# Designing a minibinder for RPABC3

The target is DNA-directed RNA polymerases I, II, and III subunit RPABC3, from an unclassified Amoebophrya.

Target sequence: MPAAATSSSTNQTSAITEYGALMQPPNLLLEDVMTVSNVDHSRFDKVGRITLESQETSTKLEYDVYTELYPVEVGESLHIVMLKTLALGEKLESYAQHDKRVLGANIADKFGYVTYGTCYERSQKDGKTTVHISFGGLLMRATSEDTHLRGINLDDRVYCLVKKDDLVS

Starting binder, 63 residues: QKKFQMIVAELPNGYVRISAFLGGYESQLIFPKEKDPEKYEKIMEDYREIAKEAFLRFLEERQ

Co-folded model of the target and the binder:
């Protein structure tokens, strides 16, 4: 029975619990490690349309990235995460002094490129589902088995978070 | 909704949320301004025009 108490363990436990809950269903919509098979810079200045292919699943993405800010090259492995919400949003509307200190554990801090957009089209053909997401006109087309895209529906808002996979240097 | 708008909001922990709106659509770029103020300045120089062009092309193709 814990008779001795310290206040420090409470703060660490709360931050870890919030992070873990947001990185699993139902908030987690997609998580995959994908290889960049193509980068096309011909359509927009400072933007690259990248093609991403999962080696473990049949998931394929075509994704417009602000490559001037976040350079991407063929052959790189990227960790792709899509979420319904970020913990940052809830705590961003509170100026409580304690809340500011807790926000250092937010999900966005683990990634190099974080955007938000809206699903504007969803279709199914031959057992595959395709969703189209607009990040302000920078587009994503994601194709996979329906079970991997089931949580993304027409007019849904989604966050896309990207980081480089350290295993490939 | 008929005009392009871009709004920058300060967030706790040194982040900013850069929101862009046109035609009933919204996008956001979430960026750690305090960690990388040089990239933030680059975004402020370029992103408005990039986002506006992308939105306009998208909406024209949807008509």

All structures and outcomes here are computed rather than measured, so real binding may differ.

## The binder's helix and nearby positions

Step 1. Are the binder replacements L11H and F58M predicted to help binding, hinder it, or neither?

Result: A large hindrance. In the helix, F58 lies against target Y120, S134, G137 and L139, while methionine keeps only G137 and L139. On the first strand, H11 loses leucine's faint contact with target L88. Losing the broad ring is the likelier cause, though the replacements are not tested apart.

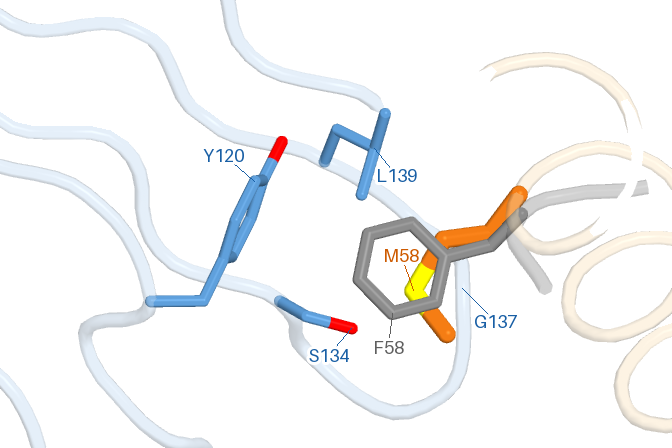
F58M beside target Y120, S134, G137 and L139, with the old side chain gray, the new one orange and the target's residues blue. Each close-up shows one of several predicted models, with close polar atoms joined by dashes; a bond that most other predictions lack is treated as absent in the text.

Step 2. True or false: E53R with R62Y would raise the binder's predicted affinity.

Result: False; it goes down. These helix positions keep their partners, target F44 for 53 and target Y120 for 62, so the contacts do not explain the decline.

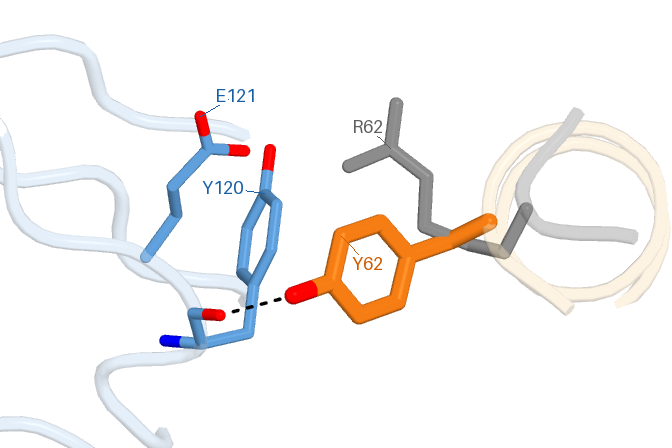
R62Y with target Y120 and E121.

Step 3. What affinity change is expected from N13E with D46F?

Result: A decrease. In the helix, F46 touches target K46 and Y66 but cannot keep aspartate's salt bridge to that lysine. Binder K42 also loses its salt bridge to target E68. A nonpolar ring may suit this charged patch poorly. Loop position 13 only grazes the target either way.

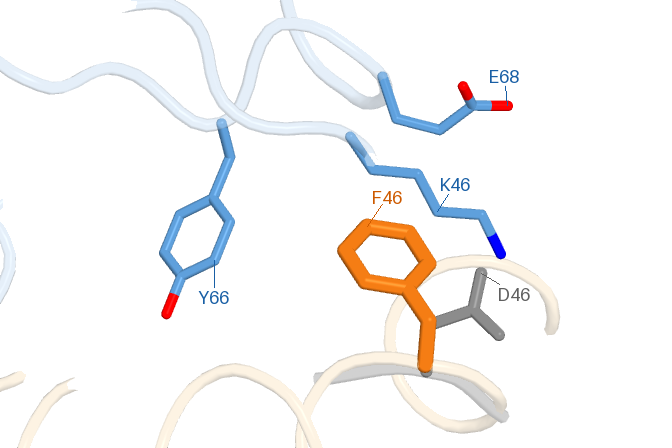
D46F with target K46, Y66 and E68.

Step 4. What is the predicted verdict on I43L with D46N: help, hindrance or neither?

Result: A help, and this becomes the best design so far. Isoleucine at helix position 43 touches target L69, while leucine reaches Y66 too, perhaps because it branches farther from the backbone. N46 stays against target K46. The salt bridges from binder positions 42 and 46 vanish here too, so they appear dispensable.

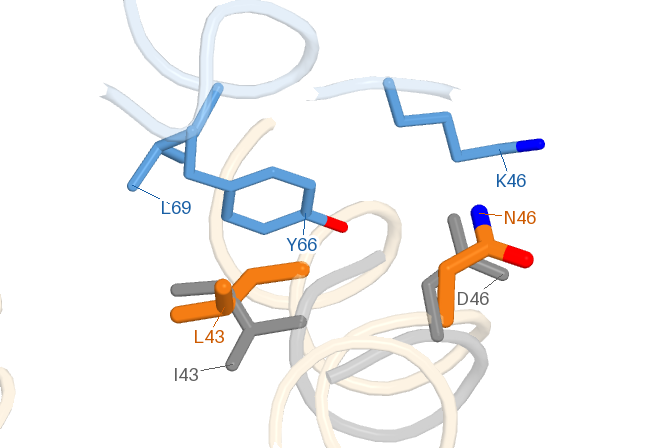
D46N and I43L with target K46, Y66 and L69.

## The pairing strand and the helix's C-terminal end

Step 5. True or false: Q28Y with F58Y would strengthen predicted binding.

Result: False; it weakens sharply. Q28, on the third strand, pairs backbone to backbone with target Y116, and F58 rests on the patch around target G137. The variant cannot be placed reliably on the target, so there are no new contacts to interpret.

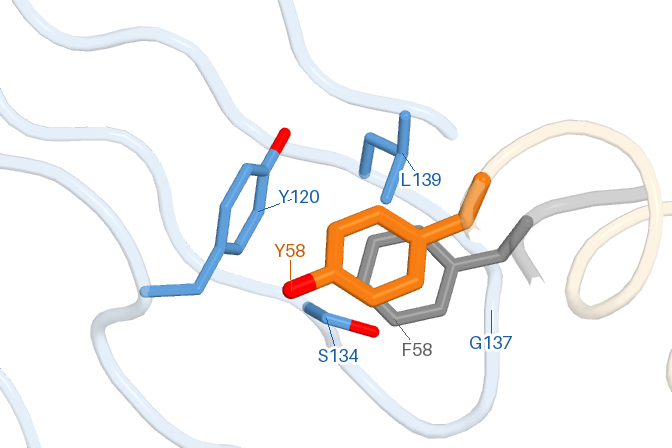
F58Y with target Y120, S134, G137 and L139.

Step 6. How is affinity expected to respond to E26D with R57F?

Result: With a large decrease. On the third strand, D26 trades glutamate's contact with target Y116 for a salt bridge to R157. In the helix, F57 still meets target F44 but lacks arginine's hydrogen bond to the backbone of target R43. The new salt bridge evidently does not rescue the pair.

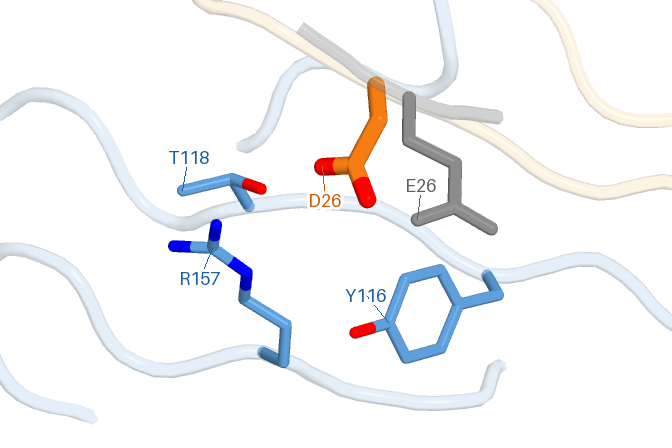
E26D with target Y116, T118 and R157.

Step 7. Do F55M and R57A help or hinder predicted binding, or do neither?

Result: They hinder it greatly. M55 still touches target G136, but the helix's backbone hydrogen bond to that glycine is gone. Since side chains do not make this bond, the helix may have shifted. The short A57 loses target F44 and only brushes R43.

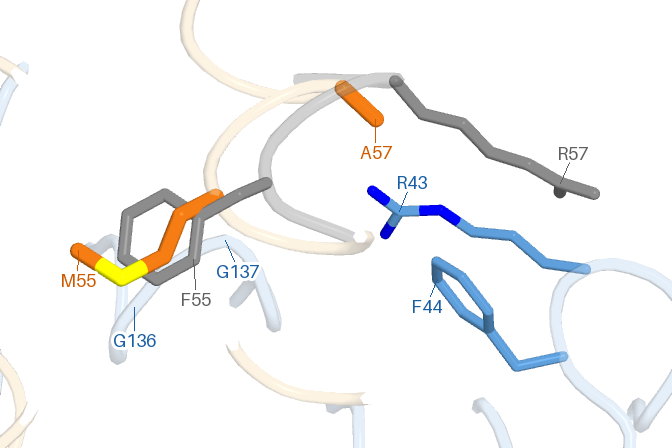
F55M and R57A with target R43, F44, G136 and G137.

Step 8. True or false: F31L with F55L would boost the modelled affinity.

Result: False; it falls. On the third strand, L31 keeps target L69 and adds Y113, although binder L29 loses L69. L55, like methionine, touches target G136 without the backbone hydrogen bond, hinting that phenylalanine helps seat the helix.

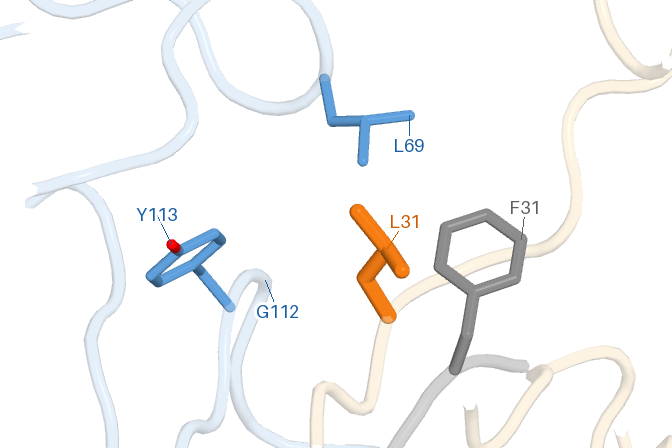
F31L with target L69, G112 and Y113.

Step 9. What is the expected affinity change for E26Q with F55Y?

Result: A large decrease. Q26 swaps glutamate's firm contact with target Y116 for glancing ones around it. Y55 stays on target G136 but again lacks the backbone bond, so an aromatic ring alone may not be enough.

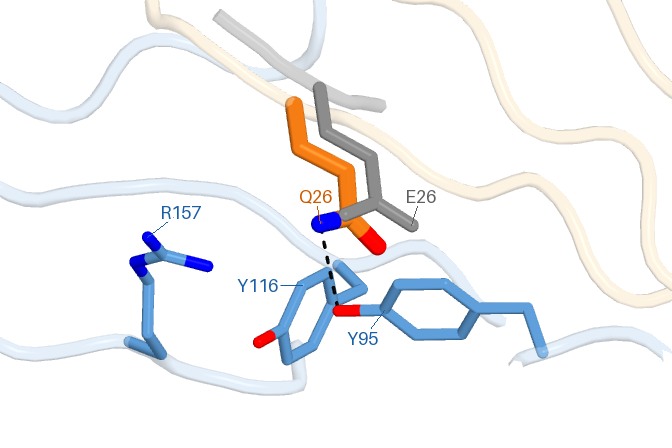
E26Q with target Y95, Y116 and R157.

## Along the helix

Step 10. Help, hindrance or neither: what is predicted for A9E with K42R?

Result: A help, and both replacements are carried forward. Position 9, on the first strand, has no lasting target contact before or after, and helix position 42 only skims target E68 either way.

The gain may be indirect. Binder L43 adds a backbone hydrogen bond to target Y66, binder P32 settles against target G112, and binder Y15 exchanges a hydrogen bond to target D109 for one to the F111 backbone. Binder R57 loses its bond to target R43, which therefore seems optional.

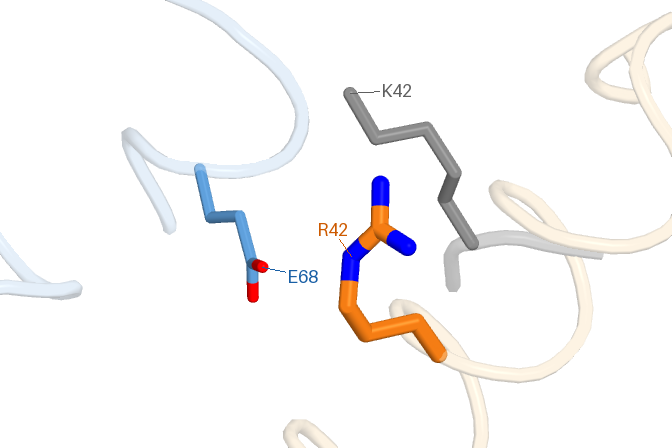
K42R with target E68.

Step 11. True or false: L43I with N46Y would improve predicted affinity.

Result: False; it drops steeply. Restoring isoleucine keeps target L69 but gives up Y66 and E68. Binder Y46 still touches target K46 and E68, without the hydrogen bond asparagine now makes to E68. As in step 3, a ring at 46 accompanies a loss, perhaps because the site favors something small and polar.

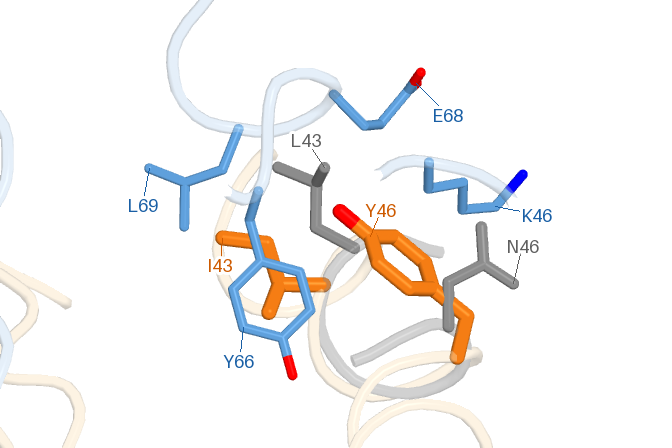
N46Y and L43I with target K46, Y66, E68 and L69.

Step 12. What should F58V with R62M do to the computed affinity?

Result: Lower it greatly. Of phenylalanine's partners, the small valine retains only target G137, and M62 loses arginine's contact with target Y120. Neither position now covers that tyrosine, which plausibly loosens this end of the helix.

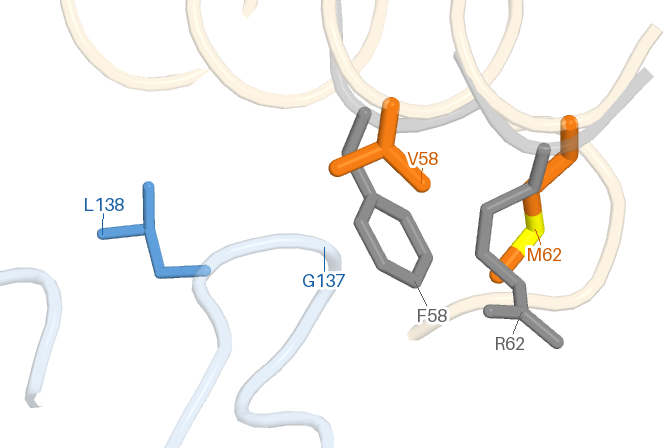
F58V and R62M with target G137 and L138, the old binder laid onto the new pose.

## The binder's sheet and loop

Step 13. Would Y15K with F58T be a predicted help, a hindrance, or neither?

Result: A large hindrance. On the second strand, K15 keeps tyrosine's hydrogen bonds to the backbone of target A108 and F111, while its packing moves from A108 to D109. The small, polar T58 hardly reaches target G137 and loses phenylalanine's other partners, making it the stronger suspect.

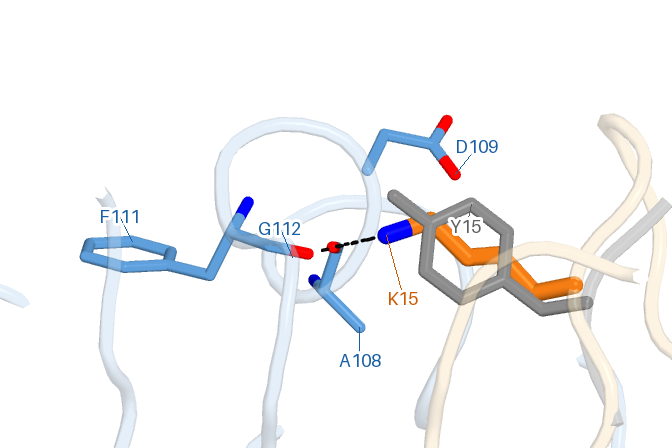
Y15K with target A108, D109, F111 and G112.

Step 14. True or false: N13K with P32V would increase predicted affinity.

Result: False; it stays about level, and neither replacement is kept. Loop position 13, previously without a stable contact, gains a salt bridge to target D109. On the third strand, valine loosens proline's contact with target G112, and binder L29 loses target L69. These effects may cancel, or each may matter little.

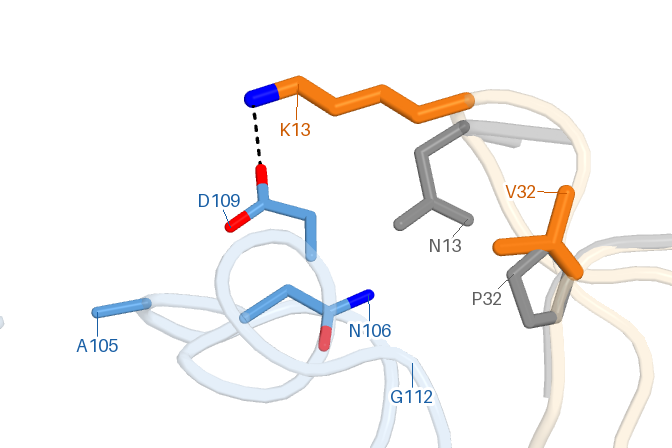
N13K and P32V with target A105, N106, D109 and G112.

Step 15. What affinity change is expected for the I30Y and F31Y variant?

Result: A large decrease. On the third strand, Y30 keeps the backbone pairing with target V114 and also reaches L86 and A108, while Y31 stays on target L69. Yet the contacts that binder Y15, P32 and L43 gained in step 10 disappear. The added bulk may push the binder off its earlier seat.

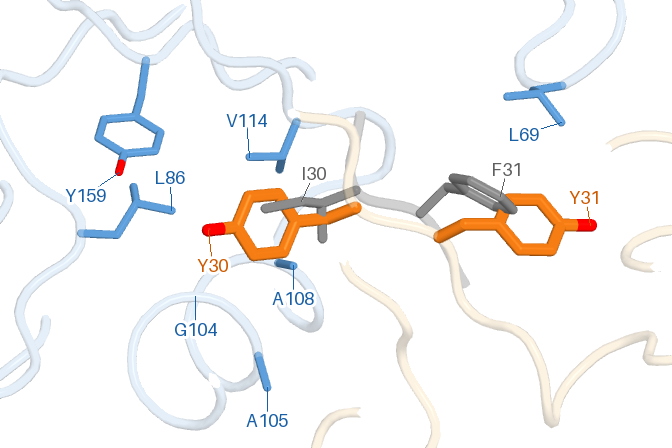
I30Y and F31Y with target L69, L86, A108, V114 and Y159.

Step 16. What is the predicted verdict on Y15M with S27A?

Result: Neither help nor hindrance, so the best design so far stands. M15 lies against target A108 and D109 without tyrosine's hydrogen bonds, suggesting these are not essential. On the third strand, A27 touches target F135 just as serine does.

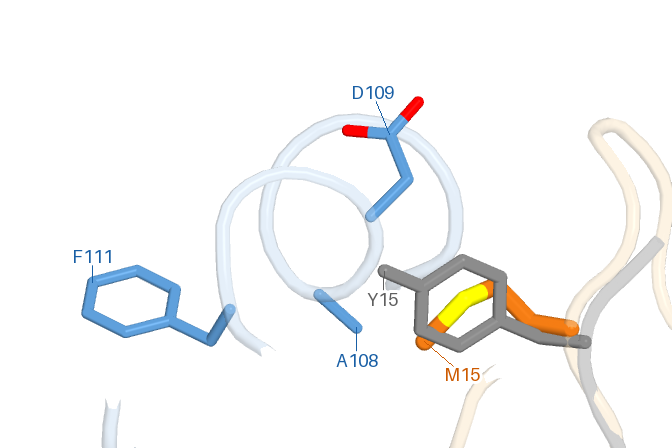
Y15M with target A108, D109 and F111.

## What this target wants

The best design overall comes from step 10 and carries A9E, K42R, I43L and D46N. It has a confidently modelled interface and is predicted to bind far better than the starting binder.

Final sequence: QKKFQMIVEELPNGYVRISAFLGGYESQLIFPKEKDPEKYERLMENYREIAKEAFLRFLEERQ

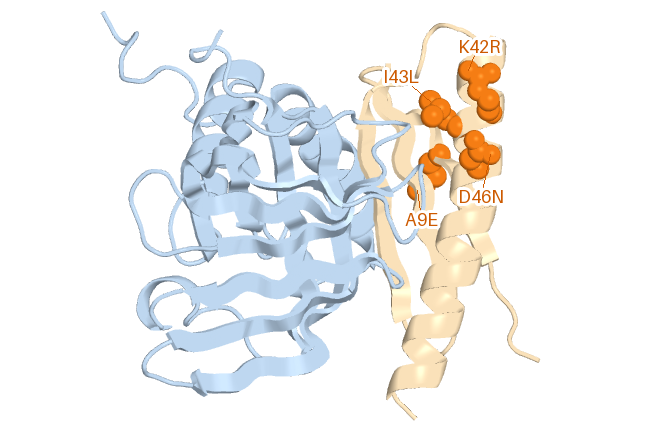
The whole final complex, with the target pale blue, the binder pale orange and the side chains that differ from the start as orange spheres.

The predictions favor a binder strand that pairs with the target's sheet, through the backbones of binder Q28 and I30 to target Y116 and V114. Alongside it, binder L29, F31 and L43 form a nonpolar cluster around target L69. Leucine at 43 also reaches target Y66, and the small, polar N46 fits by target K46 and E68.

Farther along the helix, they favor phenylalanine at 55, where the backbone bonds to target G136, and at 58, covering target Y120, S134, G137 and L139. Every variant that changes either one fares worse, as do those changing binder E26, R57 or R62. Binder positions 13, 15, 27 and 32 look more tolerant.

The predictions argue against rings at binder position 46, tyrosines at 28, 30 and 31, and counting on an extra salt bridge to bring improvement. Because replacements always come in pairs, each single-position preference remains an inference.